Researcher: The target is a DUF3823 domain-containing protein from Hymenobacter, possibly just one domain of it. The binder is a 63-residue minibinder.

Target sequence: MNLFRLAYSIGGLGLLATSLSACLKAPEYSTTPSISFNDIQDIRIQPKQAGGQPLDSIRMTINYQDGDGDLGLTSDERKNPPYDYQKGANKFYNNFFVEPFVRNTVTGKYESVVSKGLTTAGAYNGAFPHPTTTTDSKAAPIKGTLTYAPIAFGLGDIFQPRDSVRFEISIADRALHVSNTITTRSVYILPR

Starting binder: MTRKEKLKAYKEIYLSEGWKLLESEDDSFAVFQAPKEGKVRLAYINFPDDDTIKIFEITYEKA

Computed backbone of the complex, before any changes:
Amino acid sequence: MNLFRLAYSIGGLGLLATSLSACLKAPEYSTTPSISFNDIQDIRIQPKQAGGQPLDSIRMTINYQDGDGDLGLTSDERKNPPYDYQKGANKFYNNFFVEPFVRNTVTGKYESVVSKGLTTAGAYNGAFPHPTTTTDSKAAPIKGTLTYAPIAFGLGDIFQPRDSVRFEISIADRALHVSNTITTRSVYILPR
Amino acid sequence: MTRKEKLKAYKEIYLSEGWKLLESEDDSFAVFQAPKEGKVRLAYINFPDDDTIKIFEITYEKA
Repeated sequence: MNLFRLAYSIGGLGLLATSLSACLKAPEYSTTPSISFNDIQDIRIQPKQAGGQPLDSIRMTINYQDGDGDLGLTSDERKNPPYDYQKGANKFYNNFFVEPFVRNTVTGKYESVVSKGLTTAGAYNGAFPHPTTTTDSKAAPIKGTLTYAPIAFGLGDIFQPRDSVRFEISIADRALHVSNTITTRSVYILPR
Repeated sequence: MTRKEKLKAYKEIYLSEGWKLLESEDDSFAVFQAPKEGKVRLAYINFPDDDTIKIFEITYEKA
């Protein structure tokens, strides 16, 4: 296994300003989660050996909010209905849904790599955890950011050099409410 | 490297950066909380199989 995946853990630390969000009234949010695009980055790792294949690793961040704080799954919850694996048939084994698209240069339209047969539906989906530091189990509005990495590929796998690519993203809460879908900004795949 | 060896390497990195281990299974996943900075910041590292890693970082605050 190559080492480029370790870079995410080192680079994930940042200085955060303390946010004072206390108001006279708590904001009212829908019990269905909502998301917006924050950032996307393609990290290119060149091969150490001449003639080797470069590797790309895509990292994406969304902003989220949810009116009842009903987000995330524990590992134990994913062993039981309604979140269990069911031999791969259960969409809600995951709660982060992502689909890659590539621009067709003839038509100008973005086409799903799943529809093109380059990968299977849900291949890049994942499950983010339930925040465990809340001491109160009562539902309460939450917001924050969610970063997912890596969507990893070699040139010629799901994308070609100079492709313009983007991703459609949605999330599910624990009650299986699915958020709006956002589309990331486009990413240009660097040639060798 | 096996999943177990990779996860051990990630654990060493996160712990050296001051993250607190909240939960782990040796060849499957680890959950970390960042050093206290006012809002909650978690990292979830998991290996669905020997060749795949998925990392989520989530920040959380009451709205």

Where does it sit?

Modeller: Its fourth strand pairs with the target strand running from K143 to A149. Binder F56 and I58 lie against a hydrophobic patch around target F128 and L146, while its third strand faces the target loop containing P129 and P131. At the edge, binder E23 and E25 reach target S75 and K79. All structures and effects on binding here are computed predictions, not laboratory measurements.

Researcher: What does Q33K do to the binder?

Modeller: It is predicted to be neutral. Neither glutamine nor lysine at this second-strand position keeps steady contact with the target, so the starting binder remains the working design.

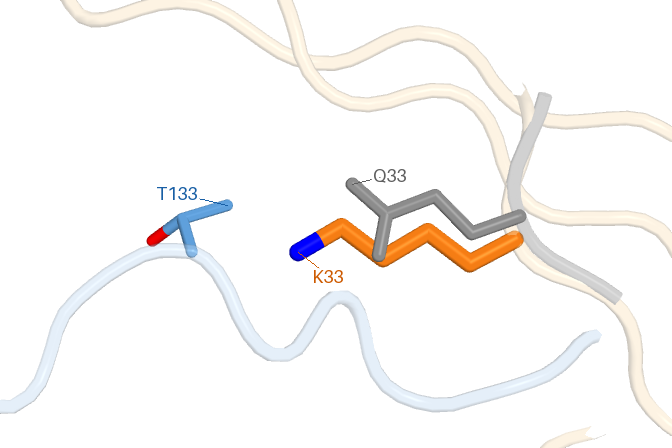
Q33K near target T133, with the old side chain gray, the new one orange and target residues blue. Throughout, dashed lines are the polar contacts of just the one model drawn; the discussion ignores those that don't recur across predictions.

Researcher: How about Q33L, I55V, E57L and E61V together?

Modeller: The calculation disfavors this variant, and it is dropped. Position 33 still makes no steady contact, and the three fourth-strand positions keep their backbone hydrogen bonds. However, binder I53 loses target P150, and binder I58 loses target Y64. Looser packing may explain the result, though no single substitution can be blamed.

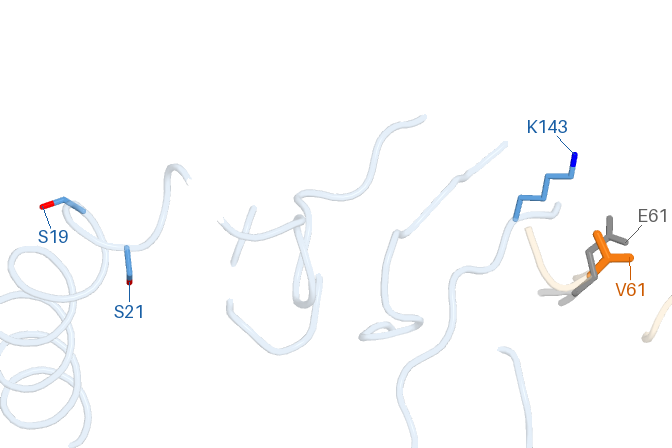
E61V with target S19, S21 and K143.

Researcher: And R41M, E57K, Y60E and A63Q?

Modeller: That set is predicted to be neutral and is not kept. Position 41 stays off the target, and K57 preserves the backbone bond to target T147. E60 only grazes target P131 and I142, where tyrosine packed, and Q63 gives up the backbone bond to target P141. The pose shifts, costing hydrogen bonds at binder E23 and T59, but new packing by binder L42 and I58 may compensate.

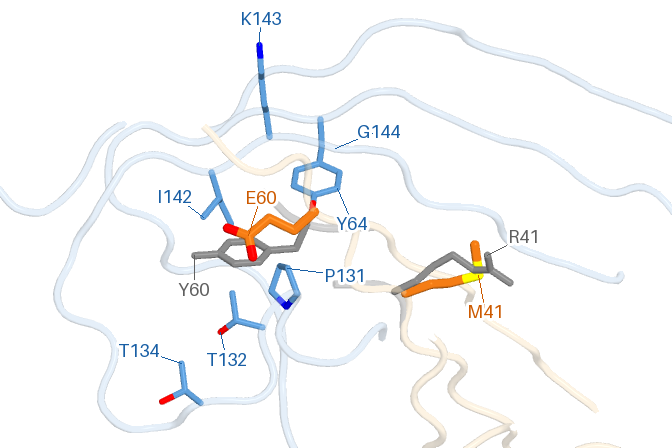
Y60E and R41M with target residues including Y64, P131 and I142.

Researcher: What happens with Y10A, K39I, R41K and F56W?

Modeller: They are strongly disfavored by the calculation. Only position 56 contacts the target steadily, and tryptophan keeps most of phenylalanine's partners but loses target L146. The binder shifts, gaining a hydrogen bond to target Y148 while losing contacts with target S75, K79 and P131. The larger ring may fit poorly, or Y10A may weaken the binder's own fold.

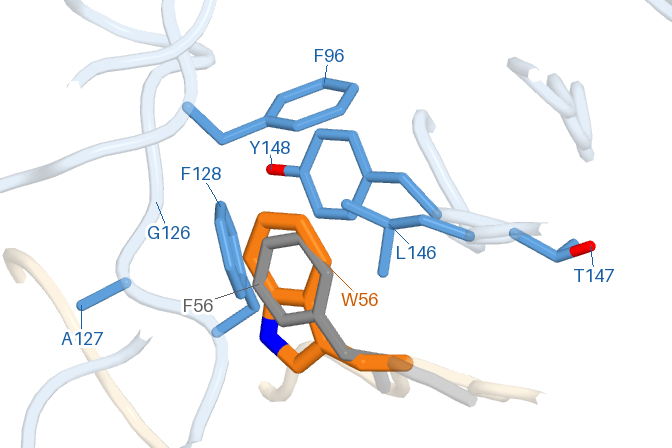
F56W among target F96, F128, L146 and Y148.

Researcher: Take K6R, R41V, T59S and Y60W.

Modeller: This variant is predicted to be deleterious, so the working design stands. The contacts do not explain why: positions 6 and 41 stay off the target, S59 keeps threonine's hydrogen bonds, and W60 adds packing against target T132. Valine and threonine generally suit strands better than serine, so T59S could carry a cost that V41 fails to offset.

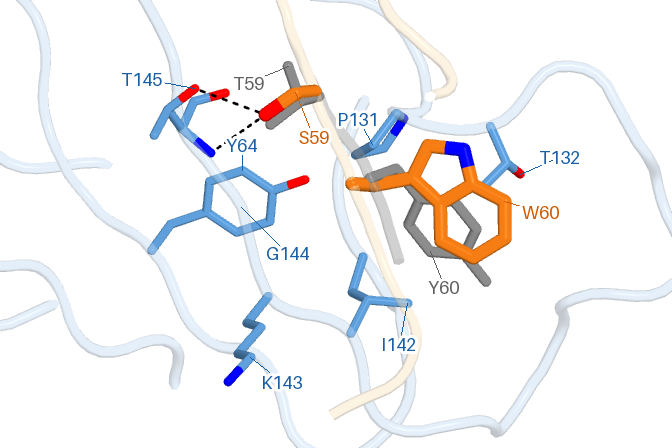
Y60W and T59S with target residues including P131, T132, I142 and T145.

Researcher: What about E57P alone?

Modeller: It is predicted to be strongly deleterious, and the binder cannot be placed with confidence. E57 pairs with target T147 through its backbone. Proline has no amide hydrogen to donate and distorts strands, so it probably breaks the pairing.

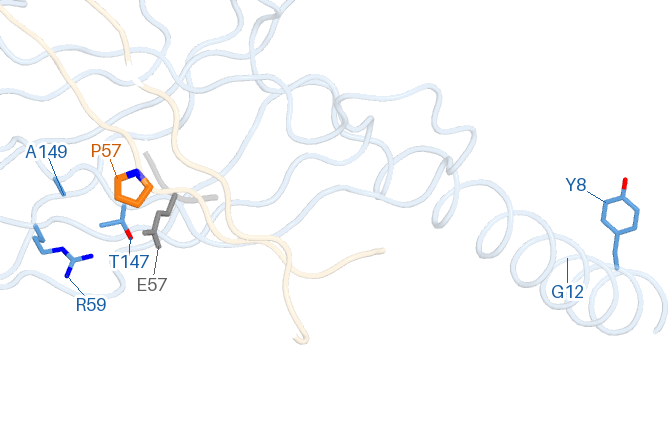
E57P with target residues including T147 and A149.

Researcher: And Y44H?

Modeller: The calculation favors it, and it becomes the working design. In the binder's third strand, tyrosine packed against target A127 and P129. Histidine keeps the P129 contact and hydrogen-bonds to the backbone of A127. Its smaller, polar ring seems well suited to that exposed loop backbone.

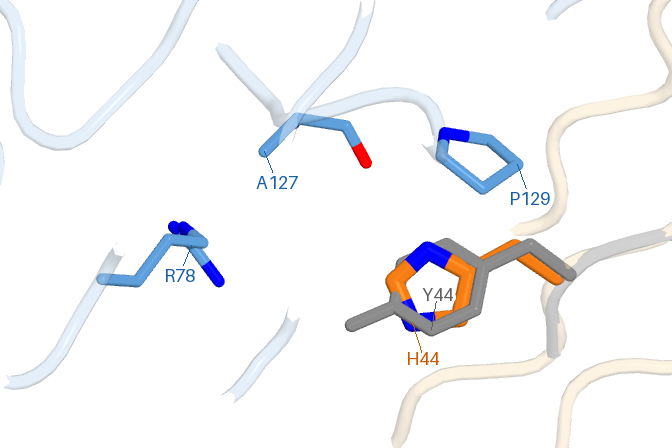
Y44H with target R78, A127 and P129.

Researcher: What does V40L do on that background?

Modeller: The predicted effect is neutral, and it is not carried forward. Valine in this third-strand position has no steady target contact, and the longer leucine only brushes target P131.

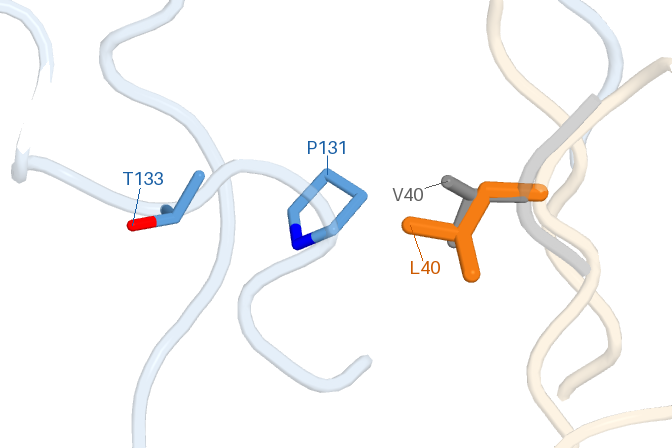
V40L with target P131 and T133.

Researcher: Suppose V40L comes with R41F, L42T and I53V.

Modeller: The combination is predicted to be beneficial, and all four enter the working design. L40 now packs against target T132. T42 keeps target P129 but releases P131, which binder I58 picks up. V53 still meets target P150, and F41 makes no steady contact. Hydrogen bonds from binder E23 and Y60 disappear. A smaller residue at 42 may let its neighbors settle against the loop, but the credit belongs to the group.

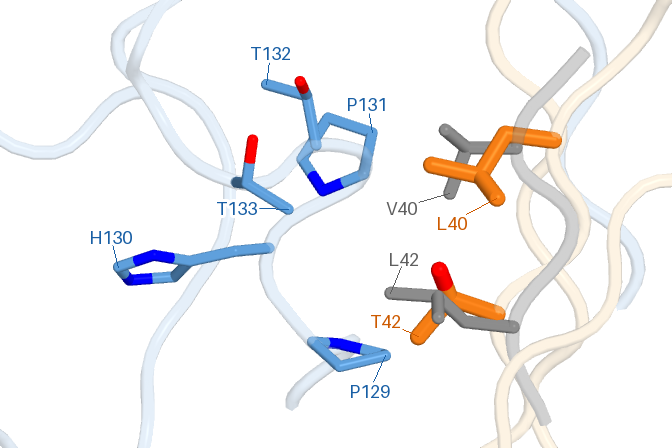
L42T and V40L beside the target loop from P129 to T133.

Researcher: How does E61G fare?

Modeller: It is disfavored by the calculation and dropped. Glycine retains the backbone bond to target K143 but loses the side-chain packing against it, and probably makes the strand's end more flexible. A new hydrogen bond from binder K54 to target A123 apparently cannot make up for that.

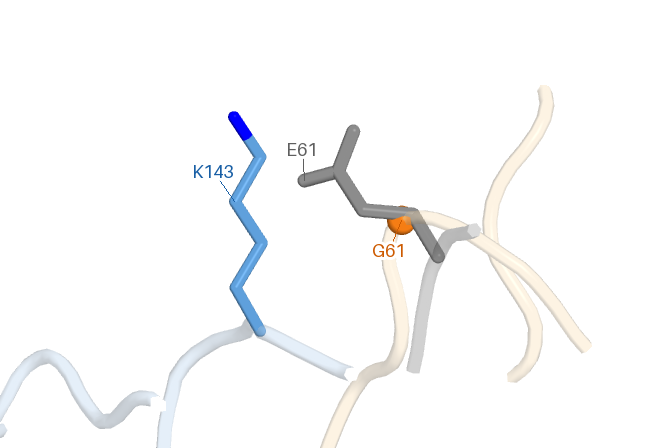
E61G with target K143.

Researcher: What about E25K, Q33L, I55W and Y60K?

Modeller: Together they are predicted to be strongly deleterious, leaving no reliable placement to inspect. E25 formed a salt bridge with target K79, which lysine would be expected to repel. Y60 packed against target P131, T132 and I142, I55 paired with target A149, and Q33 only skimmed the loop. The charge reversal is one suspect, but it is not isolated.

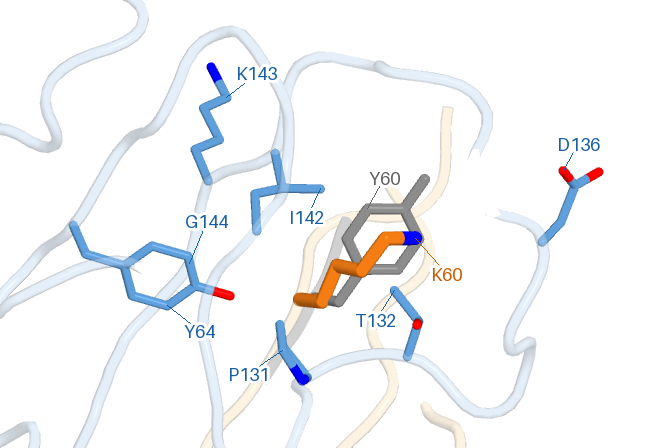
Y60K with target residues including P131, T132 and I142.

Researcher: And F56K by itself?

Modeller: The calculation strongly disfavors it, and the binder's position becomes uncertain. Phenylalanine sat among target F96, F128, L146 and Y148 and against G126 and A127. Lysine removes the ring and would put a charge into that largely nonpolar pocket, which likely explains the loss.

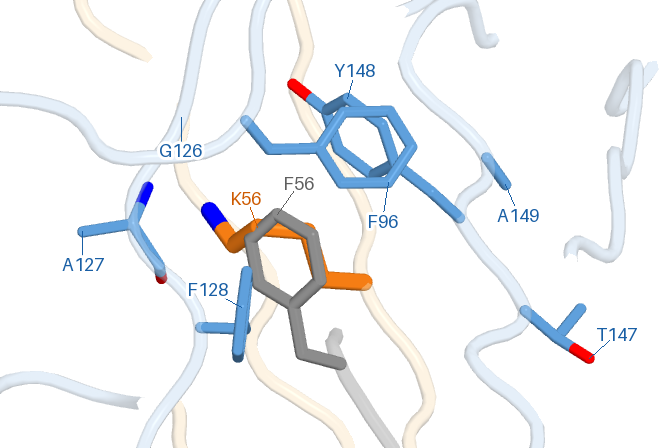
F56K with target residues including F96, F128 and Y148.

Researcher: Consider V31L, H44Y, Y60L and A63Q.

Modeller: This variant is predicted to be neutral and is not adopted. Restoring tyrosine at 44 removes the hydrogen bond to target A127, L60 retains only target I142, and Q63 merely skims the target. In exchange, L31 in the second strand packs against target P129, which valine only grazed, and binder E61 gains target G144. Gains and losses may cancel.

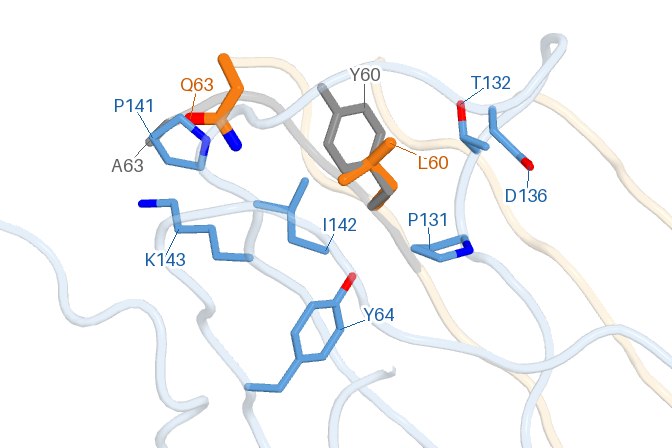
Y60L and A63Q with target residues including P131, P141 and I142.

Researcher: How about E23Q, K54H, I58L and A63I?

Modeller: They are predicted to be strongly deleterious, so the working design is unchanged. Q23 loses a faint contact with target S75, H54 trades a hydrogen bond to target N125 for one to Y148, and L58 loses target Y64. I63 gains contacts, and binder E57 forms a salt bridge with target R59. Yet the salt bridge to target K79 disappears, as do binder T42's packing and H44's hydrogen bond. These scattered losses suggest a poorer overall fit, with no single culprit identified.

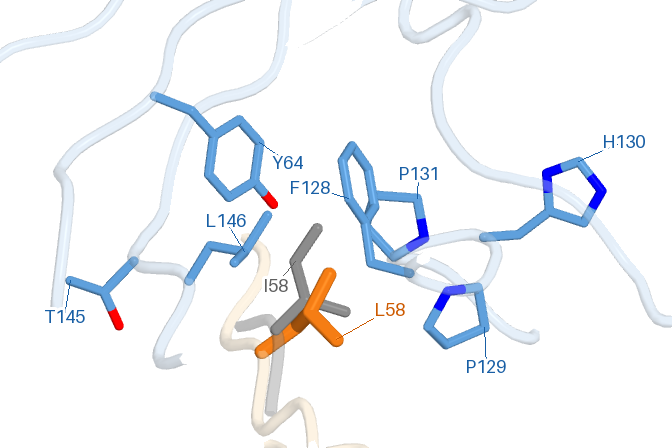
I58L with target residues including Y64, F128, P129 and L146.

Researcher: And E23D?

Modeller: The calculation finds it neutral, and E23 stays. Both acidic side chains make only marginal contact with target S75, so shortening this one changes little.

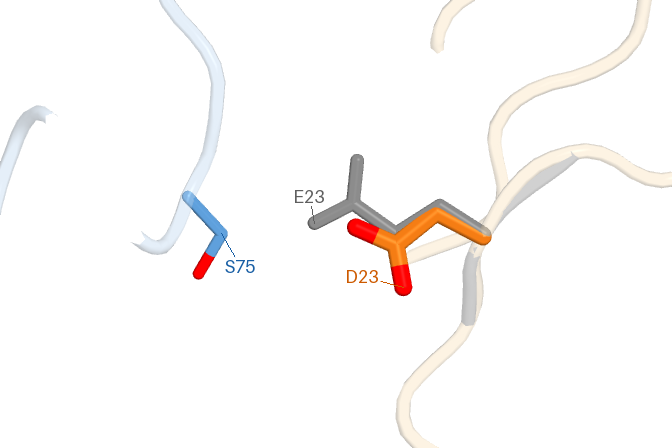
E23D near target S75, with the old binder laid onto the new pose.

Researcher: Which design comes out best overall?

Modeller: The one carrying V40L, R41F, L42T, Y44H and I53V. It is favored over the start, and its interface is predicted with confidence.

Final binder: MTRKEKLKAYKEIYLSEGWKLLESEDDSFAVFQAPKEGKLFTAHINFPDDDTVKIFEITYEKA

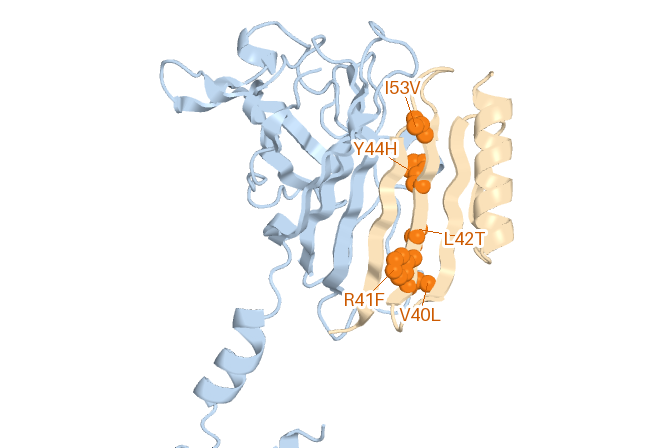
The final complex, with the target pale blue, the binder pale orange and side chains that differ from the start as orange spheres.

Researcher: So what does this target want from a binder?

Modeller: The predictions favor an unbroken strand whose binder positions 55, 57, 59 and 61 pair with the target's backbone, with phenylalanine at 56 filling the hydrophobic pocket. They favor histidine at 44 for the backbone of target A127 and, as a group, L40, F41, T42 and V53, with L40 and T42 against the target loop.

Binder E25, K54, I58 and T59 are sensible to keep for their salt bridge, hydrogen bonds and packing, though their substitutions appear only in combinations. Binder positions 23 and 33 tolerate the single changes tried, and 60 and 63 can vary in some settings. The predictions argue against proline at 57, lysine at 56 and glycine at 61, and more tentatively against tryptophan at 56 or a positive charge facing target K79.